# Changing a minibinder against a Breznakia thioredoxin family protein

The target was a thioredoxin family protein from Breznakia: MKHCKWMLALLSLTFIITGCFNSRNSEKSMEIDAETVIEKTVNRETFLLLIVNDDCDPCEDLMSLIKVPLAKNQITLYRLNYADVSNDMADQLQLMLTSYSSWPALVYVKDGEVYSGSVYEYSLDPEGWETWLINQGLIPQN

The starting binder was a helical miniprotein of 78 residues: DSEKIRKQMIKMLKIFKKELKKGDADEEFLDRLVDFMKKVRKFIKDGGGDEEELKELFAEGKEILMDYLKKKMEKKKQ

Structure prediction before any mutation:
Amino acid sequence: MKHCKWMLALLSLTFIITGCFNSRNSEKSMEIDAETVIEKTVNRETFLLLIVNDDCDPCEDLMSLIKVPLAKNQITLYRLNYADVSNDMADQLQLMLTSYSSWPALVYVKDGEVYSGSVYEYSLDPEGWETWLINQGLIPQN
Amino acid sequence: DSEKIRKQMIKMLKIFKKELKKGDADEEFLDRLVDFMKKVRKFIKDGGGDEEELKELFAEGKEILMDYLKKKMEKKKQ
């Protein structure tokens, strides 16, 4: 009897402490694969996706610009490297997330849908990233 | 615009074809797909120019695909 209550208390404290520290550490960008992106989408989740590619200096530039503003606002950034995406998954991604033609791109998926204006392509407007994040409601206006 | 949706419709039909070739589609998906394809054939027979009907057809097909993929992923987790 006392051993069960004592162990449950220790397990609860361990989960709380681990959860708190891990939660703070998990407010960073997260790599995901195409299958997970499709899964989140068909489950009607809302999430922010960064699409990058190999050997992409503009991808590094955008990541450095958005990382701190997103973290300050507790926005999880999911990162997909298109170089890792199979041809089959690429077709599904483009259908689900709307076509995009350049890297890096930000896609804000809302309840499994991508609306007009919910795709940002850095190469088309490199200085527009902050305004775009504000327009999506992801970071506050200054 | 209308051309973008037509390209997306073709891409979706190619995905349906590829998934059918795998041979593991369930009966509910097949029934929905057959009914959907009847509507697509009628749309083409009627001239294929009604943009609002095209949008509705694309939305219906996408919903069928999303439901199918969700079920497939749920089975994979078993």

The site comprised two helical stretches of the target, E35 to N43 and D88 to M96, and nearby loop residues including R44, T98, G112 and E113. Binder helix 1 lay near target D91 and L95, while helix 3 ran from target L95 and M96 past V42 to E35. Every structure described here, and every gain, loss or unchanged result, was computed rather than measured. Each step altered the best design so far, called the current lead.

1. With K11I, the binder was predicted to grip the target more tightly than the starting design did. On helix 1, K11 had formed a salt bridge with target D91. Isoleucine instead packed against D91 and Q94, while binder K14 took up the bridge, so the design apparently gained packing without giving up a charge pair. It became the current lead.

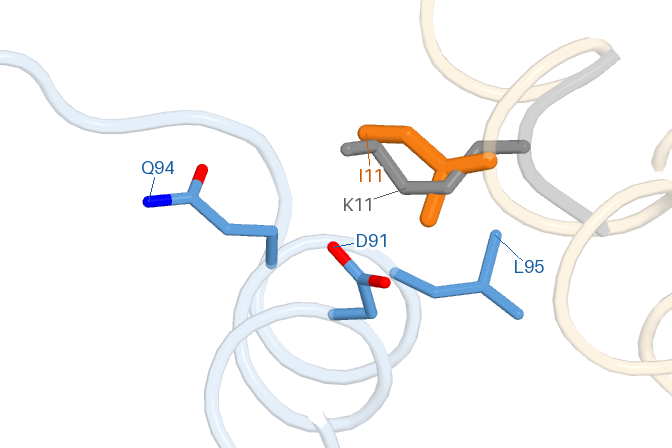
K11I beside target D91, Q94 and L95, with the old side chain gray, the new one orange and target residues blue. In every panel, a dashed line is a polar contact in that particular model; the discussion ignores those that don't recur across predictions.

2. The complex bearing K62R and M66Q was likely looser in the model than with the current lead. On helix 3, R62 added hydrogen bonds to the backbone of target M96 and G112. Q66 traded methionine's packing on target T41 and R44 for hydrogen bonds, and binder L65 lost touch with target M96. The new bonds may not have repaid the lost nonpolar contact, though neither change was tested alone. Both were dropped.

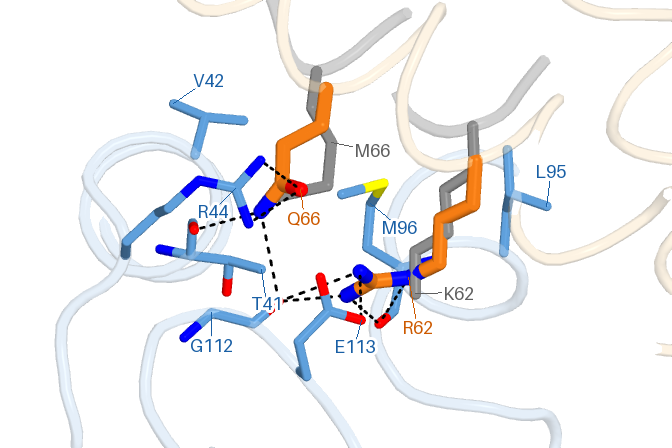
M66Q and K62R among target T41, V42, R44, M96, G112 and E113.

3. The model suggested that M12R, L69F and K77M left affinity far lower than before. Binder M12 had rested on target L95, L69 had grazed I38, V42, Q92 and M96, and K77 had paired with E39. The variant could not be placed reliably on the target, so its contacts offered no explanation, and it was discarded.

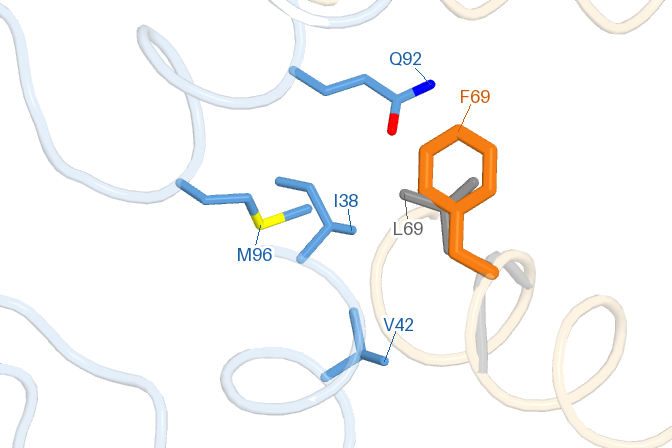
L69F, laid onto the earlier design's pose, near target I38, V42, Q92 and M96.

4. Once M73F was made, the binder was expected to hold the target more tightly. This helix 3 methionine had touched target I38 and E39; the ring reached E35 and V42 as well, and binder L69 settled against V42. A broad, rigid side chain seemed to cover this face of the target helix better. The change was kept.

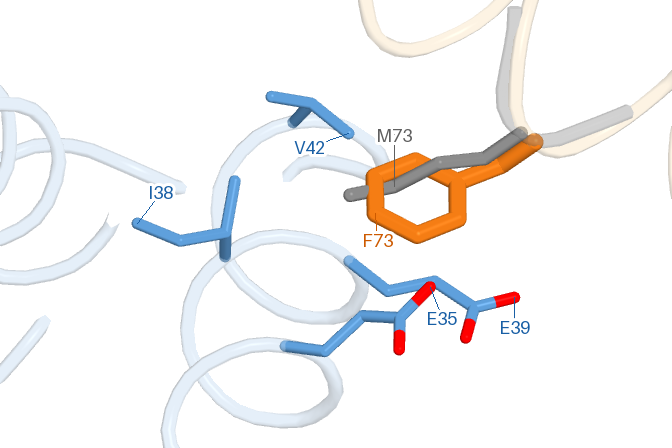
M73F against target E35, I38, E39 and V42.

5. The complex bearing L69K was predicted to be far looser than with the current lead. Leucine had leaned on target V42 from helix 3, but no trustworthy arrangement emerged with lysine. Stripping water from a charge in these largely nonpolar surroundings was plausibly too costly. L69 stayed.

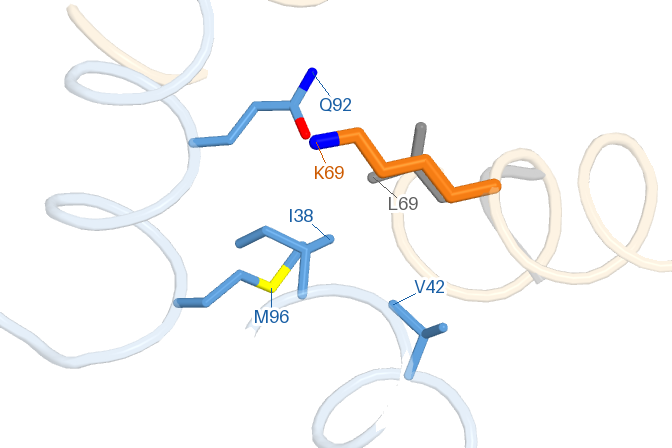
L69K, overlaid on the earlier design's pose, with target I38, V42, Q92 and M96.

6. The model suggested that K70A left affinity about where it was. Both lysine and alanine touched target V42 from helix 3, implying that the part of the side chain nearest the backbone sufficed. The current lead retained K70.

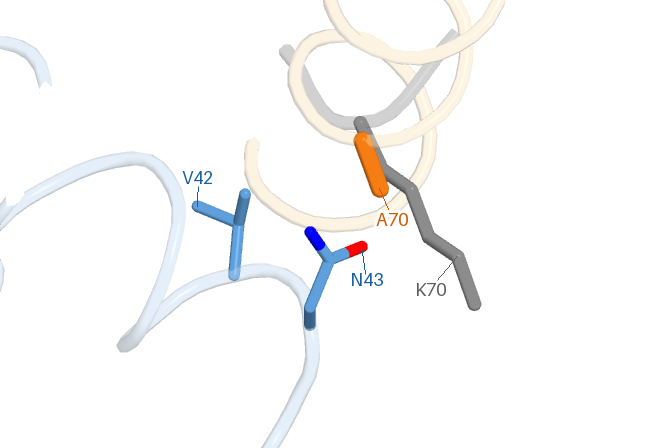
K70A beside target V42 and N43.

7. With I15L, the binder's computed grip was looser. Isoleucine on helix 1 had contacted target D91, Q92 and L95, whereas leucine kept only L95. Binder I11 shifted from target Q94 to L95, and binder K14 lost its bridge to D91. These losses may have outweighed a new hydrogen bond from binder K62 to the target M96 backbone. The change was set aside.

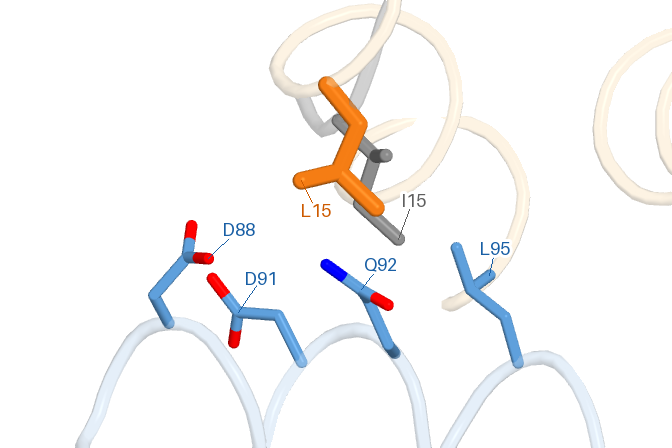
I15L near target D88, D91, Q92 and L95.

8. The complex bearing M12L and I15V was predicted to be tighter. Both helix 1 positions still met target L95, although V15 gave up D91 and Q92. Binder I11 now reached L95 too, and binder K62 hydrogen-bonded to its backbone. Since leucine at position 15 had shed the same contacts, that loss alone did not decide the outcome; the pair perhaps fitted better around L95 while sparing the K14 bridge. Both changes were carried forward.

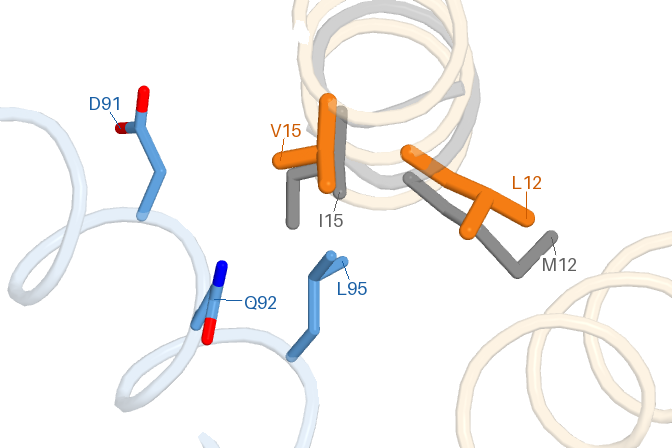
I15V and M12L with target D91, Q92 and L95.

9. The model suggested that K14P and K70F lowered affinity. Proline removed the bridge from helix 1 to target D91, while F70 added target N43 to the existing V42 contact. Binder K4 and Q8 gained contacts, but K77 lost its bridge to target E39. The missing charge pairs, or proline's tendency to distort helices, could have been responsible. Neither change was kept.

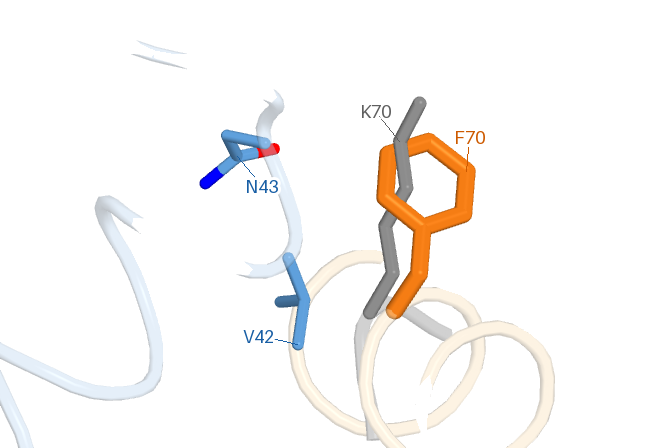
K70F beside target V42 and N43.

10. Once K17R was made, the binder was expected to grip about as tightly as the current lead. Neither side chain at this helix 1 position engaged the target steadily, and the positive charge was conserved. K17 remained.

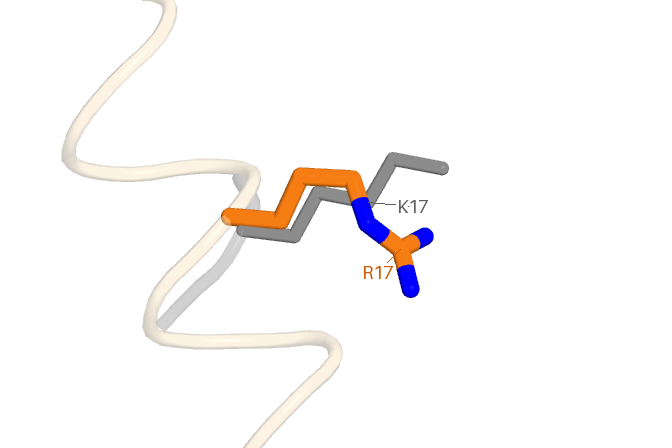
K17R, with no target residue close enough to draw.

11. The modelled complex bearing K45E was about as tight as before. This helix 2 position had no lasting target contact with either charge, which probably explained why the reversal was tolerated. It was not adopted.

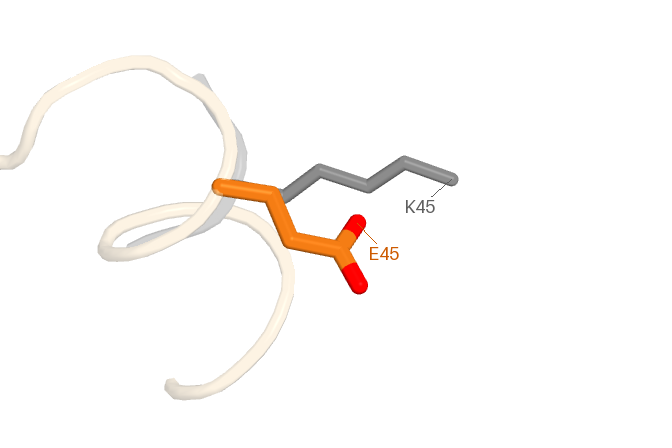
K45E, with no target residue within drawing range.

12. The model suggested that F73Q left affinity far lower. The ring had spanned target E35, I38, E39 and V42, but glutamine touched only E39. The smaller, polar side chain apparently left the hydrophobic I38 and V42 poorly covered. F73 stayed.

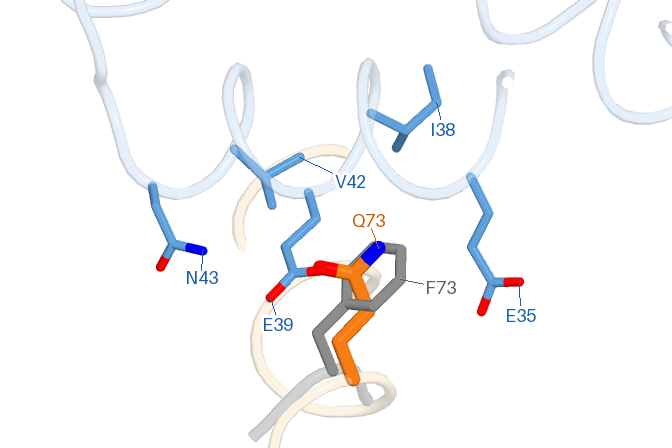
F73Q facing target E35, I38, E39, V42 and N43.

13. With F73R, the binder was predicted to grip far more loosely. Arginine reached target I38 and E39 but lost E35 and V42, and binder K76 no longer bridged to E35. Despite the acidic neighbors, a flexible positive side chain seemed a poor substitute for the ring, which was retained.

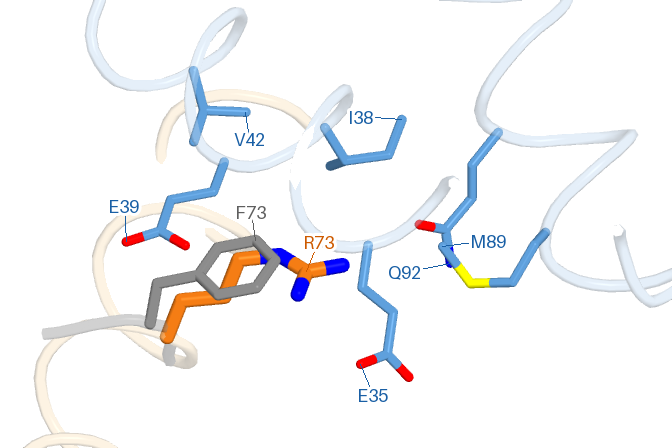
F73R near target E35, I38, E39, V42, M89 and Q92.

14. The complex bearing K70G was computed to be looser. Glycine only brushed target V42, against which both lysine and alanine had packed. Removing the last side-chain carbon probably cost that contact and may also have made helix 3 less stable. The change was dropped.

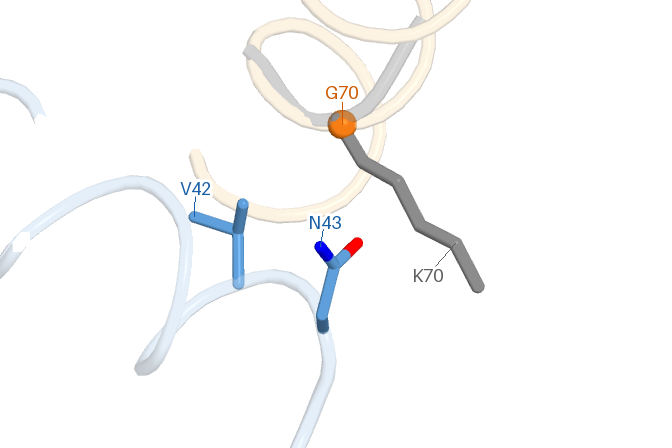
K70G beside target V42 and N43.

15. The model suggested that L69W left affinity roughly unchanged. Tryptophan pressed against target I38, V42, Q92 and M96, which leucine had only skimmed. However, binder L65 lost target M96, and the hydrogen bond from binder K62 moved from the backbone of target L95 to that of M96. Gains and losses may have cancelled, and L69 was kept.

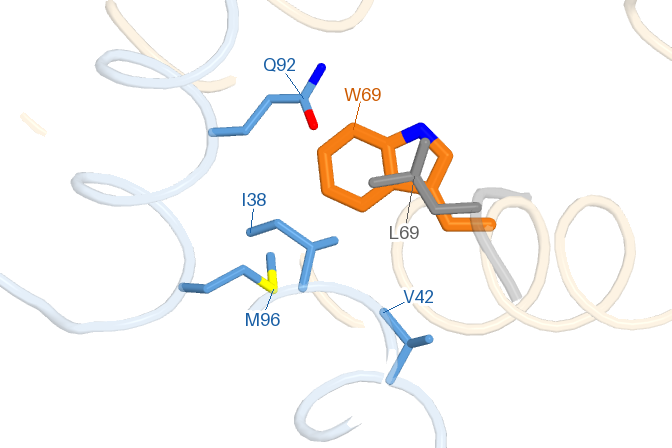
L69W among target I38, V42, Q92 and M96.

16. Once I11L was made, the predicted grip was much like the current lead's. Both isomers packed against target D91, Q94 and L95, suggesting that either shape suited this spot. Binder K62 lost its hydrogen bond to the L95 backbone without evident cost. I11 remained.

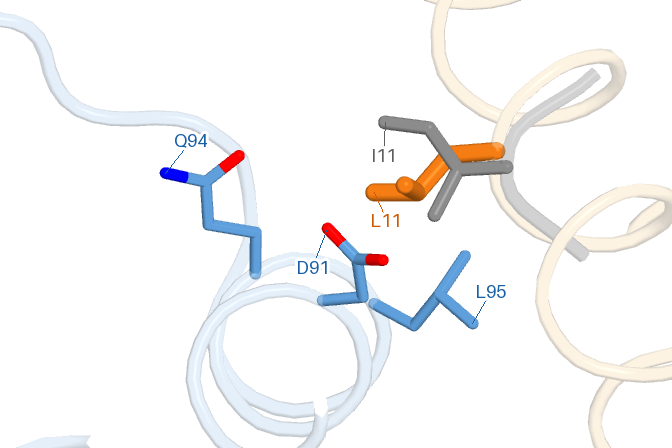
I11L against target D91, Q94 and L95.

17. The complex bearing I5V, K21E and F43Y was predicted to be looser. Positions 5 and 21 on helix 1 and 43 on helix 2 made no persistent target contact before or after, so the interface did not explain the result. An effect on the binder's own fold was possible. None was carried forward.

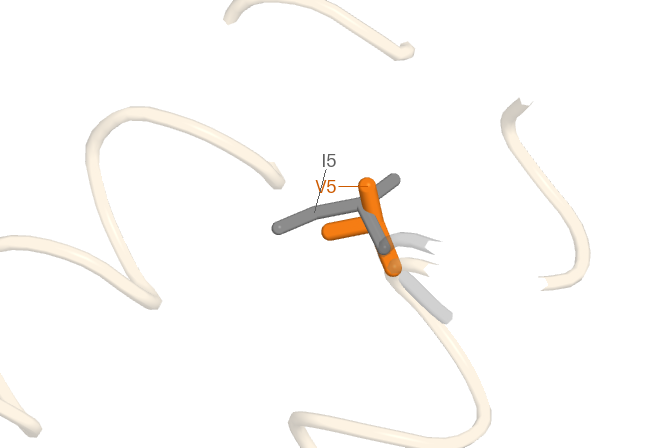
I5V, with no target residue near enough to show.

18. The model suggested that Q8M, R41Q and K62R raised affinity. On helix 1, M8 packed against target Q94, L95 and T98, which glutamine had hardly reached. R62 kept lysine's contacts, including the bridge to target E113, and added hydrogen bonds to the M96 and G112 backbone, despite approaching the like-charged target R44. Position 41 on helix 2 stayed out of contact. Binder L69 gained target Q92, while binder K18 lost a bridge to D91. Added packing and backbone bonds plausibly both helped, but no change was isolated. All three were kept.

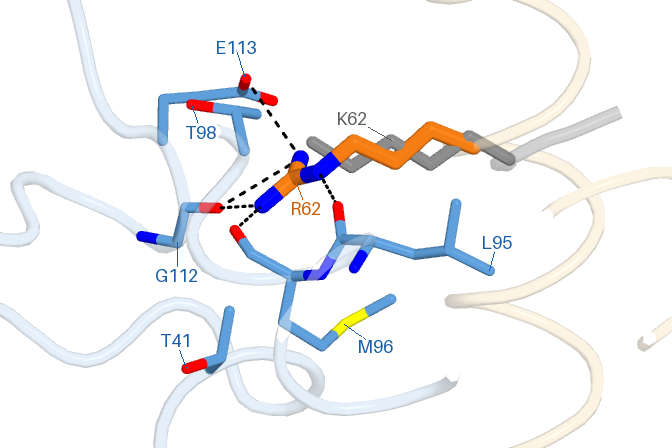
K62R among target T41, L95, M96, T98, G112 and E113.

19. With K21E and L54A, the binder was expected to hold on about as tightly as the current lead. Neither position, on helices 1 and 3 respectively, made steady contact with the target in either form. The pair was not adopted.

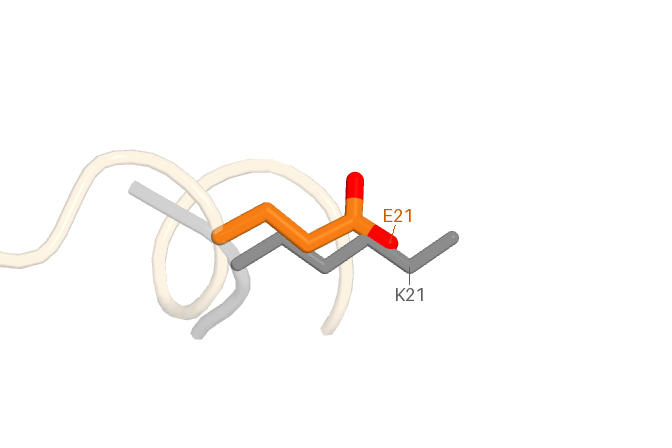
K21E, with no target residue close enough to draw.

The best design came from step 18 and carried Q8M, K11I, M12L, I15V, R41Q, K62R and M73F. It was predicted to bind far better than the start, through a confidently modelled interface.

Its sequence was: DSEKIRKMMIILLKVFKKELKKGDADEEFLDRLVDFMKKVQKFIKDGGGDEEELKELFAEGREILMDYLKKKFEKKKQ

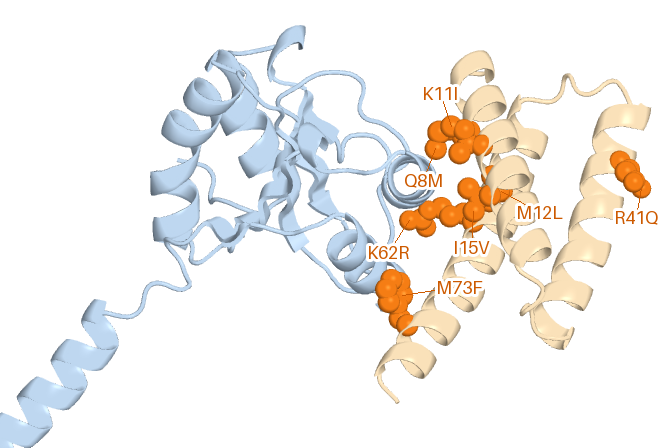
The whole final complex, with the target pale blue, the binder pale orange and side chains that differ from the start as orange spheres.

The predictions favored nonpolar cover for two target patches. Around L95 and M96, this came from binder M8, I11, L12, V15, F58, L65 and M66. Over I38 and V42, they favored phenylalanine at binder position 73, supported by a hydrophobic residue at 69 and at least a methyl group at 70. Charge pairs bordered these patches: binder K14, K18, E63, K76 and K77 met target D91, D88, R44, E35 and E39, respectively. Binder R62 reached target E113 and the nearby backbone, and was part of a gain when M66 was retained.

The predictions argued most strongly against glutamine or arginine at binder position 73, lysine at 69, and the combination of M12R, L69F and K77M. They also disfavored glycine at 70, I15L on its own, and the combinations containing K14P, M66Q or F43Y.